# A nanobody against a helix-hairpin-helix protein

The target is a helix-hairpin-helix domain-containing protein from the Terrabacteria group, and the sequence shown may be only one domain of it.

Target sequence: MLVDLNTADAQALQRIRGVGPALAEAILAHRAENGPFSSVDELVQVKGIGAASLEKMRPHCYVGDGGAED

The site comprises helical residues R31 to N34, the loop holding G35, P36 and S38, a helix bearing D41, E42 and Q45, and the acidic tail from D65 to D70.

Starting nanobody: QVQLQESGGGLVQAGGSLRLSCAASGQTSGIRGIGWFRQAPGKEREFVALIRLRSGKTYYADSVQGRFTISRDNAETTVYLQMNSLKPEDTAVYYCAARVKELDSGVPRWKYWGQGTQVTVSS

Folding the sequences together gives this model.
């Protein structure tokens, strides 16, 4: 089941492969500081997520309501 | 280069209203969205509101949903933040920012920032 980056809480974010409590908190902090994710690619801007981690995470998440760019 | 200039900050009593303006100038063709952020003393900067310039879609932080409205002037690159039902916890420096898509990464970034305008809500 895919995780929506813009609505998931810390527990739901941890269902993403490679996301523990620290990364879940970092994702939530990014969302609070920068607004909704526009794309899954934006995850590379989160502290602790690089290109390799993003590629492992990509199959497990998506950007739903509030974030998709036109 | 893009320059952003905020205006409209000030002192207001709780329950009151205030309207902030953000005027964008320069090479504005690459801007995808305009947003408002705020930072209170000792706290992290937080997202407040965003308007996407092509679609006009708007997004709000939960803390301001229903009280704040972001809008724009269709003829100009001026964006407004109407703040109603203000609370002391809304006290902060408010910044407008412009979101662009970086060519080398393809990832949107808040690249251009205004200098900020103080909003103080007294009880």
């Amino acid at each position: 089941m895919l995780v929506d980056l813009n609505t998931a809480d810390a527990q739901a974010l941890q269902r993403i492969r490679g996301v523990g409590p620290a990364l879940a908190e970092a994702i939530l902090a990014h969302r609070a500081e920068n607004g909704p994710f526009s794309s899954v690619d934006e995850l590379v801007q989160v502290k602790g997520i690089g290109a390799a981690s993003l590629e492992k995470m990509r199959p497990h998440c998506y950007v739903g309501d509030g974030g998709a760019e036109d | 280069q893009v320059q952003l200039q905020e205006s409209g900050g000030g002192l207001v009593q709780a329950g009151g209203s205030l309207r902030l303006s953000c005027a964008a100038s320069g090479q504005t063709s690459g801007i995808r969205g305009i947003g408002w952020f705020r930072q209170a003393p000792g706290k992290e900067r937080e997202f407040v509101a965003l308007i996407r310039l092509r679609s006009g879609k708007t997004y709000y932080a939960d803390s301001v949903q229903g009280r704040f409205t972001i809008s724009r002037d269709n003829a100009e690159t001026t964006v407004y933040l109407q703040m109603n039902s203000l609370k002391p916890e809304d006290t902060a420096v408010y910044y407008c920012a412009a979101r662009v898509k970086e060519l080398d990464s393809g990832v949107p970034r808040w690249k251009y920032w205004g200098q900020g305008t103080q909003v103080t809500v007294s009880s």

Numbering runs sequentially along each chain rather than following an antibody scheme. The nanobody's framework residues F37 and F47 lie against target N34, and F47 also hydrogen-bonds to target A32, backbone to backbone. CDR2 faces the tail, while CDR3 reaches the D41 helix.

All structures are computed, and every effect comes from comparing predicted interfaces, with nothing measured. Each step changes the nanobody and is judged against the baseline, the best design so far, which only an improvement replaces.

## CDR3 and the loop before the D41 helix

The first step is S55A/R99N. S55 in CDR2 has no stable contact, while R99 in CDR3 hydrogen-bonds to target S38 and forms a salt bridge with target E42. The variant is a poorer predicted binder. Neither new residue holds a contact, and the cost could come from either change.

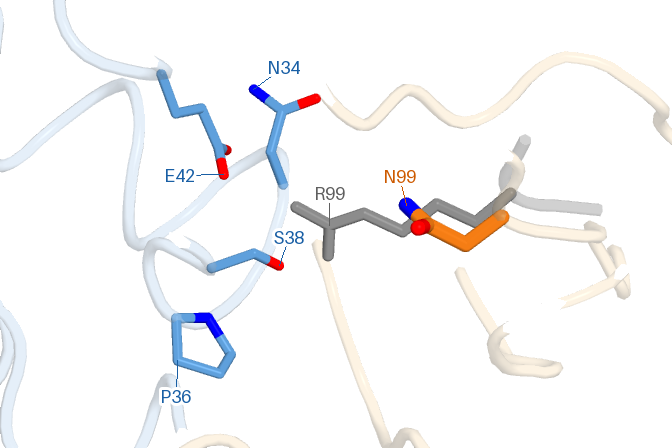
R99N near target S38 and E42, with the old side chain gray, the new one orange and target residues blue. Here and below, any dashes link polar atoms that lie close in one sampled model; the discussion ignores those that don't recur across predictions.

R99Q alone replaces the same arginine, the partner of target S38 and E42. Predicted binding is essentially unchanged. Glutamine merely grazes S38, so the salt bridge appears dispensable, at least when a fairly long polar side chain remains.

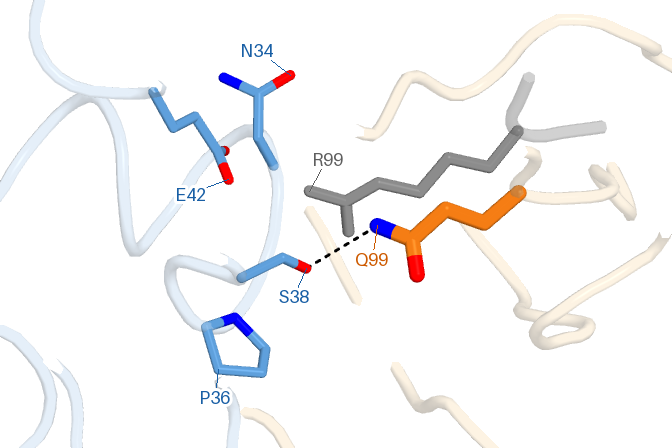
R99Q beside target S38 and E42.

K57R/R99F changes K57, a CDR2 residue without a regular partner, and gives position 99 an aromatic ring. It scores far below the baseline, and no reliable complex emerges. A rigid, nonpolar ring may fit poorly by target S38 and E42, though K57R could contribute.

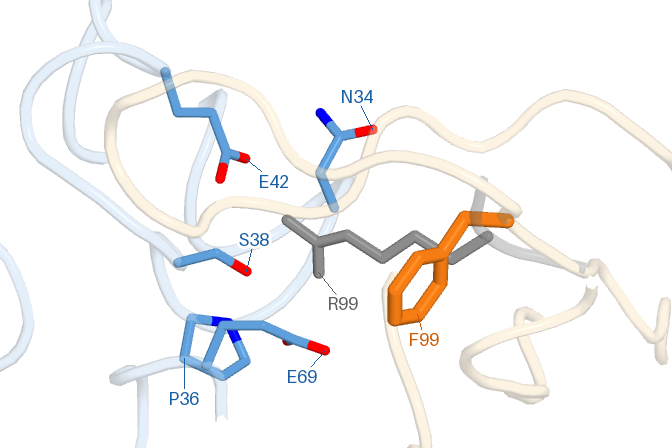
R99F laid onto the earlier design's pose, near target P36, S38 and E42.

## The tail and the D41 helix

R52Q alters a CDR2 arginine that brushes target S38 and the tail from G66 to D70. The predicted effect is neutral. Glutamine skims target G66 to A68, and the nanobody's Y59 gains a hydrogen bond to the tail as R99 loses its bond to S38. The arginine's loose contacts seem to be worth little.

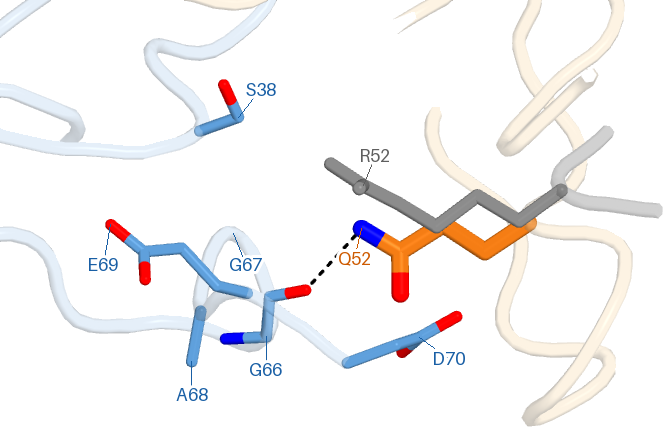
R52Q along target G66 to D70.

In R54S/P108I, the CDR2 arginine only grazes target D70, and the CDR3 proline's backbone hydrogen-bonds to target Q45. The pair scores level with the baseline. S54 makes no lasting contact. I108 rests on target S38 and A68, but neighbouring V107 leaves target D41 and E42, so gain and loss may cancel.

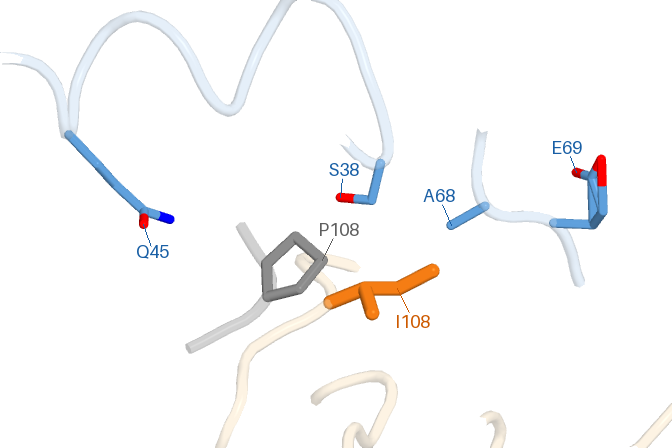
P108I among target S38, Q45 and A68.

R52Y/V107Q replaces the loosely placed R52 and the CDR3 valine lying on target D41, E42 and Q45. This is a better predicted binder and becomes the baseline. Y52 lies against target E69, while Q107 hydrogen-bonds to target Q45 and the backbone of D41. A ring can support the tail and an amide suits the polar helix, so either may help.

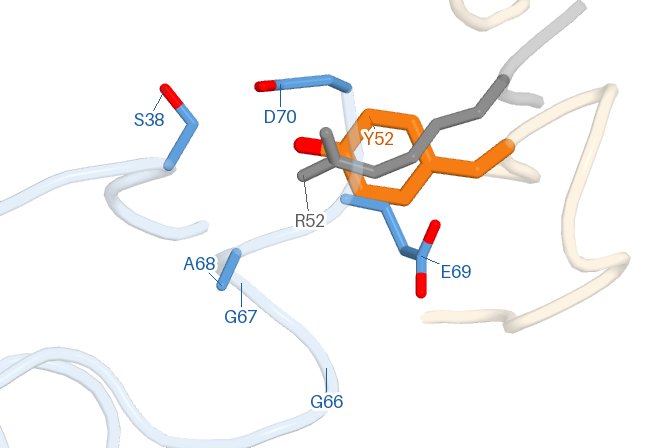
R52Y beside target S38 and G66 to D70.

R32H/S55H puts histidines in place of R32 in CDR1, salt-bridged to target D70, and S55, now resting on target E69. The predicted effect is strongly negative. Both histidines contact E69, H32 through a hydrogen bond, but the salt bridge is gone. Mostly uncharged histidine may be a poor substitute for arginine here, although the changes cannot be separated.

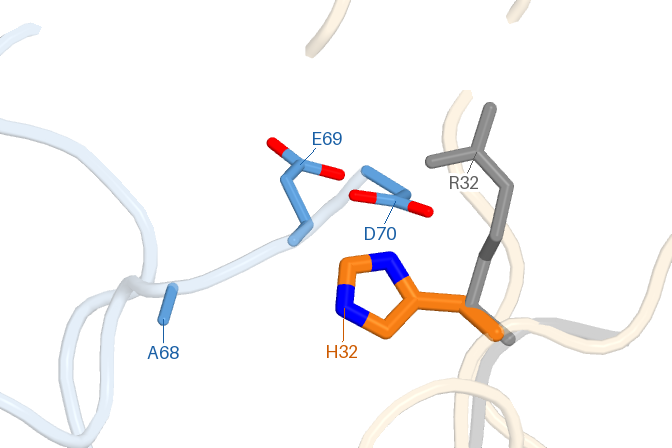
R32H near target E69 and D70.

Y52N/K101D exchanges the tyrosine on target E69 and a CDR3 lysine with no persistent contact. Together they are predicted to impair binding greatly. N52 hardly reaches target A68 and E69, and D101 finds no partner. Lost packing and added negative charge near an acidic target are both plausible causes.

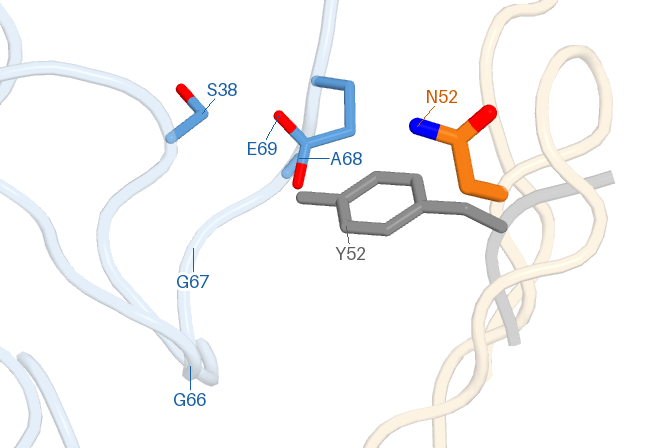
Y52N near target A68 and E69.

S55D changes only the serine against target E69. The result scores far below the baseline. Aspartate makes no stable contact, and elsewhere Y59 loses its packing on target G66 and P108 its bond to target Q45. Repulsion from the acidic tail is the likely explanation.

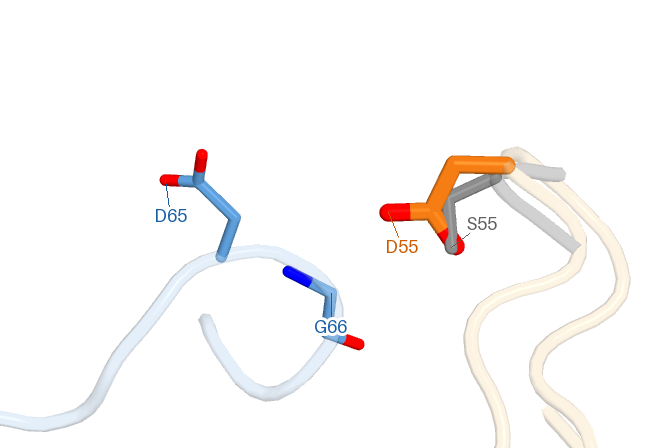
S55D with target D65 and G66, the old binder laid onto the new pose.

P108L replaces the proline that sits on target E42 and bonds through its backbone to target Q45. It is predicted to improve binding and is carried forward. Leucine settles on target S38 and A68, while Y52 gains a hydrogen bond to the backbone of target G66 and Y59 meets target D65. Isoleucine reached the same spot without net benefit, though in another background and alongside R54S, so exact shape or context probably matters.

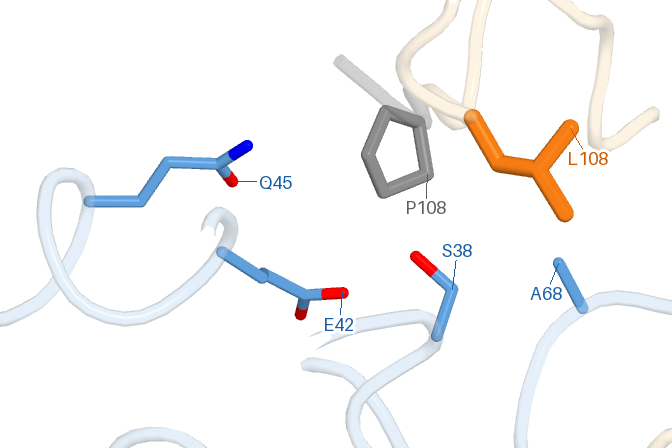
P108L among target S38, E42, Q45 and A68.

## CDR2 and the backbone of the site

Y52R/W110H removes the tyrosine bonded to target G66 and lying on G67 and A68, along with the CDR3 tryptophan that hydrogen-bonds to the backbone of target N34. The variant is a much poorer predicted binder. R52 gains a salt bridge with target D70 and a bond to the backbone of A68, but H110 scarcely reaches N34 and R99 loses its salt bridge. The new tail contacts apparently cannot make up for what the large rings supplied.

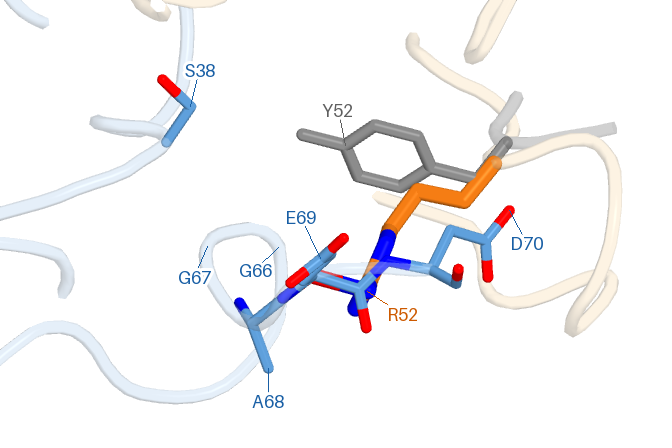
Y52R along target G66 to D70.

S55A, now alone, trims a serine that just brushes target E69. The predicted effect is negative. Alanine grazes target D70, and Y52 loses its bond to target G66. The hydroxyl may help position CDR2 against the tail, and its removal could also account for some of the first step's loss.

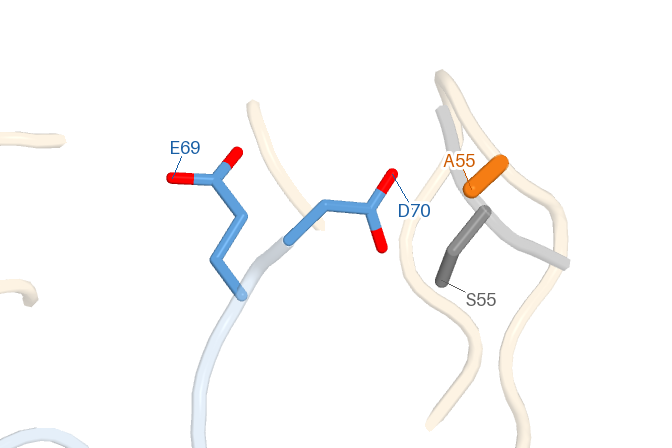
S55A near target E69 and D70.

L50Q/Y59S changes CDR2 residues that both rest on target P36; Y59 also covers target D65 and G66 and hydrogen-bonds to the G66 backbone. It scores far below the baseline, leaving the nanobody's placement uncertain. Proline packs well against aliphatic and aromatic groups, and these polar replacements probably strip that cover away.

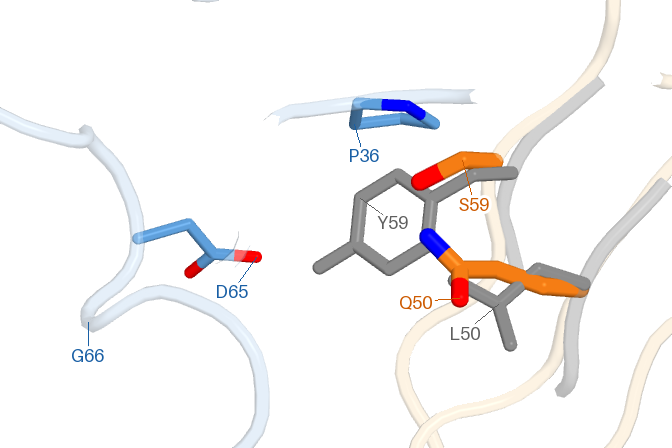
L50Q and Y59S around target P36, D65 and G66.

## The edges of the interface

K57S/Q107L alters a lysine that skims target D65 and the glutamine now lying on target D41. Predicted binding stays about the same. S57 grazes target E69, and leucine takes over the packing on D41, suggesting that position 107 does not require an amide.

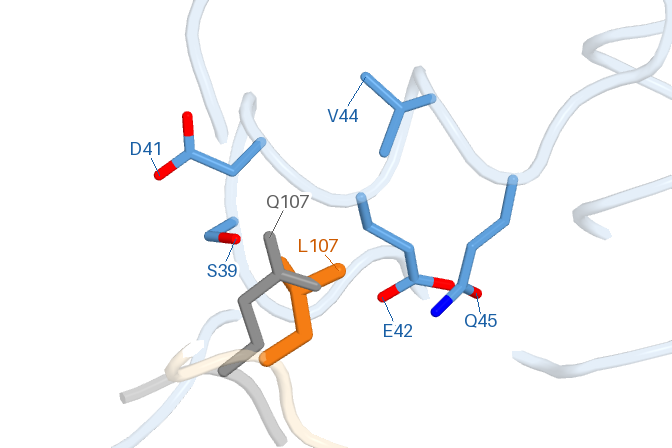
Q107L beside target D41, E42 and Q45.

Y59S/R109Y removes the tyrosine spanning target P36, D65 and G66 and replaces a CDR3 arginine in light contact with target Q45. The pair is predicted to impair binding severely, and no dependable arrangement is found. Y59S is common to this step and L50Q/Y59S, which implicates the tyrosine without isolating it.

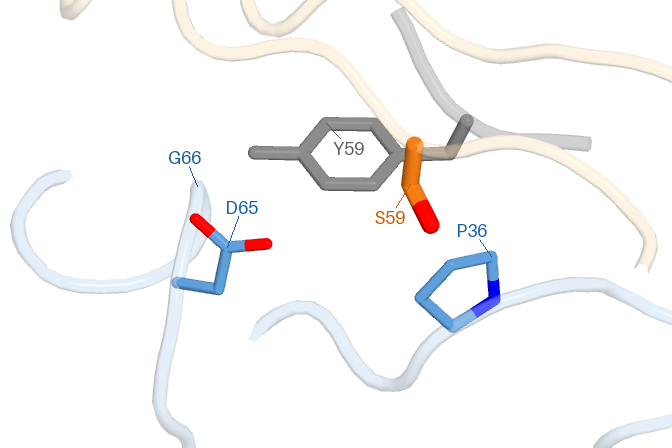
Y59S near target P36, D65 and G66.

G33A/K101R changes residues in CDR1 and CDR3 that have no consistent contact with the target. It scores above the baseline and replaces it. A33 still holds no contact, but R101 forms a salt bridge with target D70. Arginine's reach plausibly suits the acidic tail, though alanine might also help by stiffening CDR1.

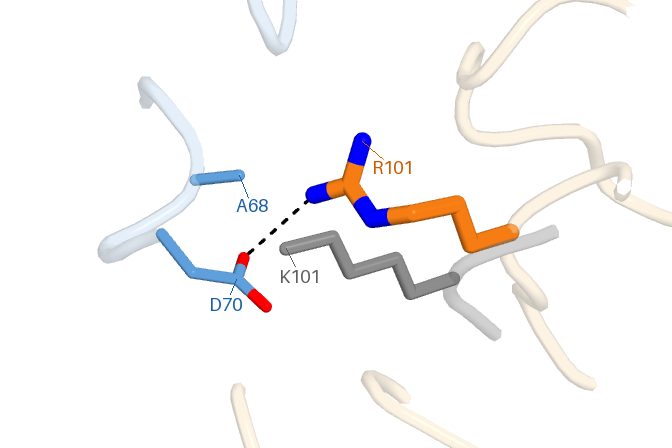
K101R near target A68 and D70.

R109K swaps the arginine, now resting on target Q45, for another positive residue. The variant is a poorer predicted binder. Lysine still lies on Q45, so the local contact does not explain the loss. Farther away, R32 switches from target D70 to E69 and Y52 lets go of target G66 and G67, hinting at a shifted tail.

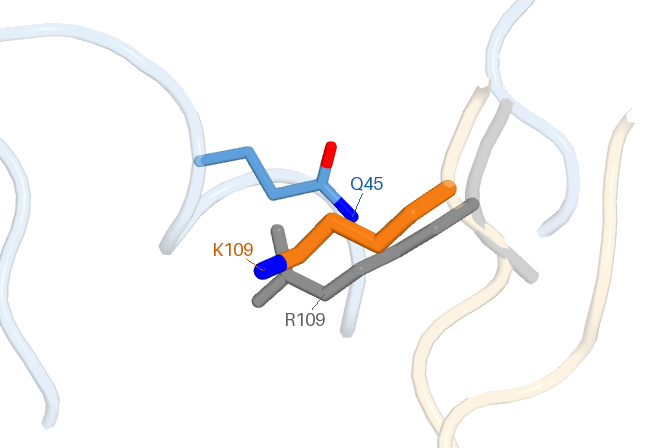
R109K against target Q45.

K57S/R109K combines that change beside target Q45 with replacement of K57, which has no steady partner. The predicted effect is negative. S57 stays free and K109 keeps Q45, while R32 loses its bridge to target D70 and Y52's hydrogen bond moves from target G66 to G67. R109K alone is enough for such a loss.

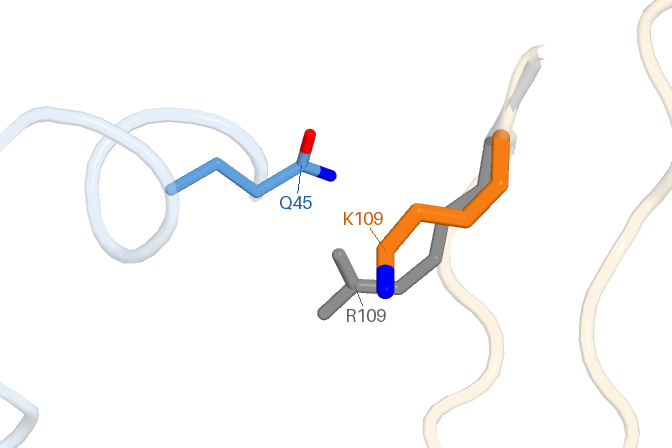
R109K beside target Q45.

## The whole interface

The best design carries G33A/R52Y/K101R/V107Q/P108L. It is a far better predicted binder than the start, and its interface is modelled with confidence.

Final nanobody: QVQLQESGGGLVQAGGSLRLSCAASGQTSGIRAIGWFRQAPGKEREFVALIYLRSGKTYYADSVQGRFTISRDNAETTVYLQMNSLKPEDTAVYYCAARVRELDSGQLRWKYWGQGTQVTVSS

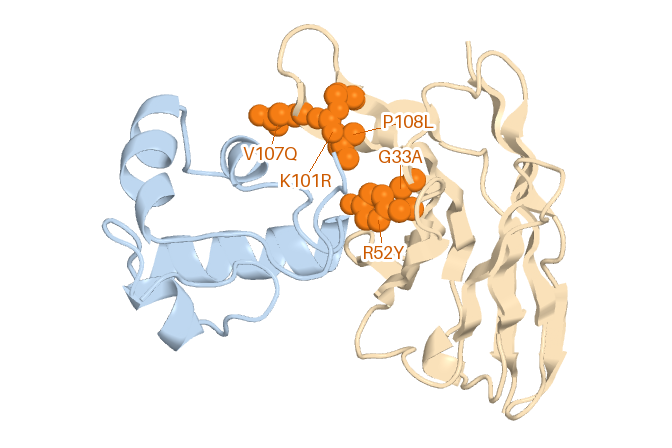
The final complex, with the target pale blue, the binder pale orange and side chains that differ from the start as orange spheres.

The predictions favor nonpolar and aromatic cover over target N34 to P36, supplied by the nanobody's F37, F47, L50 and Y59, with W110 bonded to the N34 backbone. F37 and F47 are never varied, and the others only in pairs, so their individual worth is inferred.

Along the target's tail, the favored design has tyrosines at nanobody positions 52 and 59 to bond to the G66 backbone, and arginines at 32 and 101 to pair with D70. Position 55 does best as serine. In CDR3, the predictions favor leucine at 108 against target S38 and arginine over lysine at 109. Position 107 appears to accept glutamine or leucine, and 99 arginine or glutamine.

They disfavor acidic side chains facing the tail, most clearly at 55, and the loss of the large rings at 59 and 110. Phenylalanine at 99 is also suspect, on the evidence of a paired change.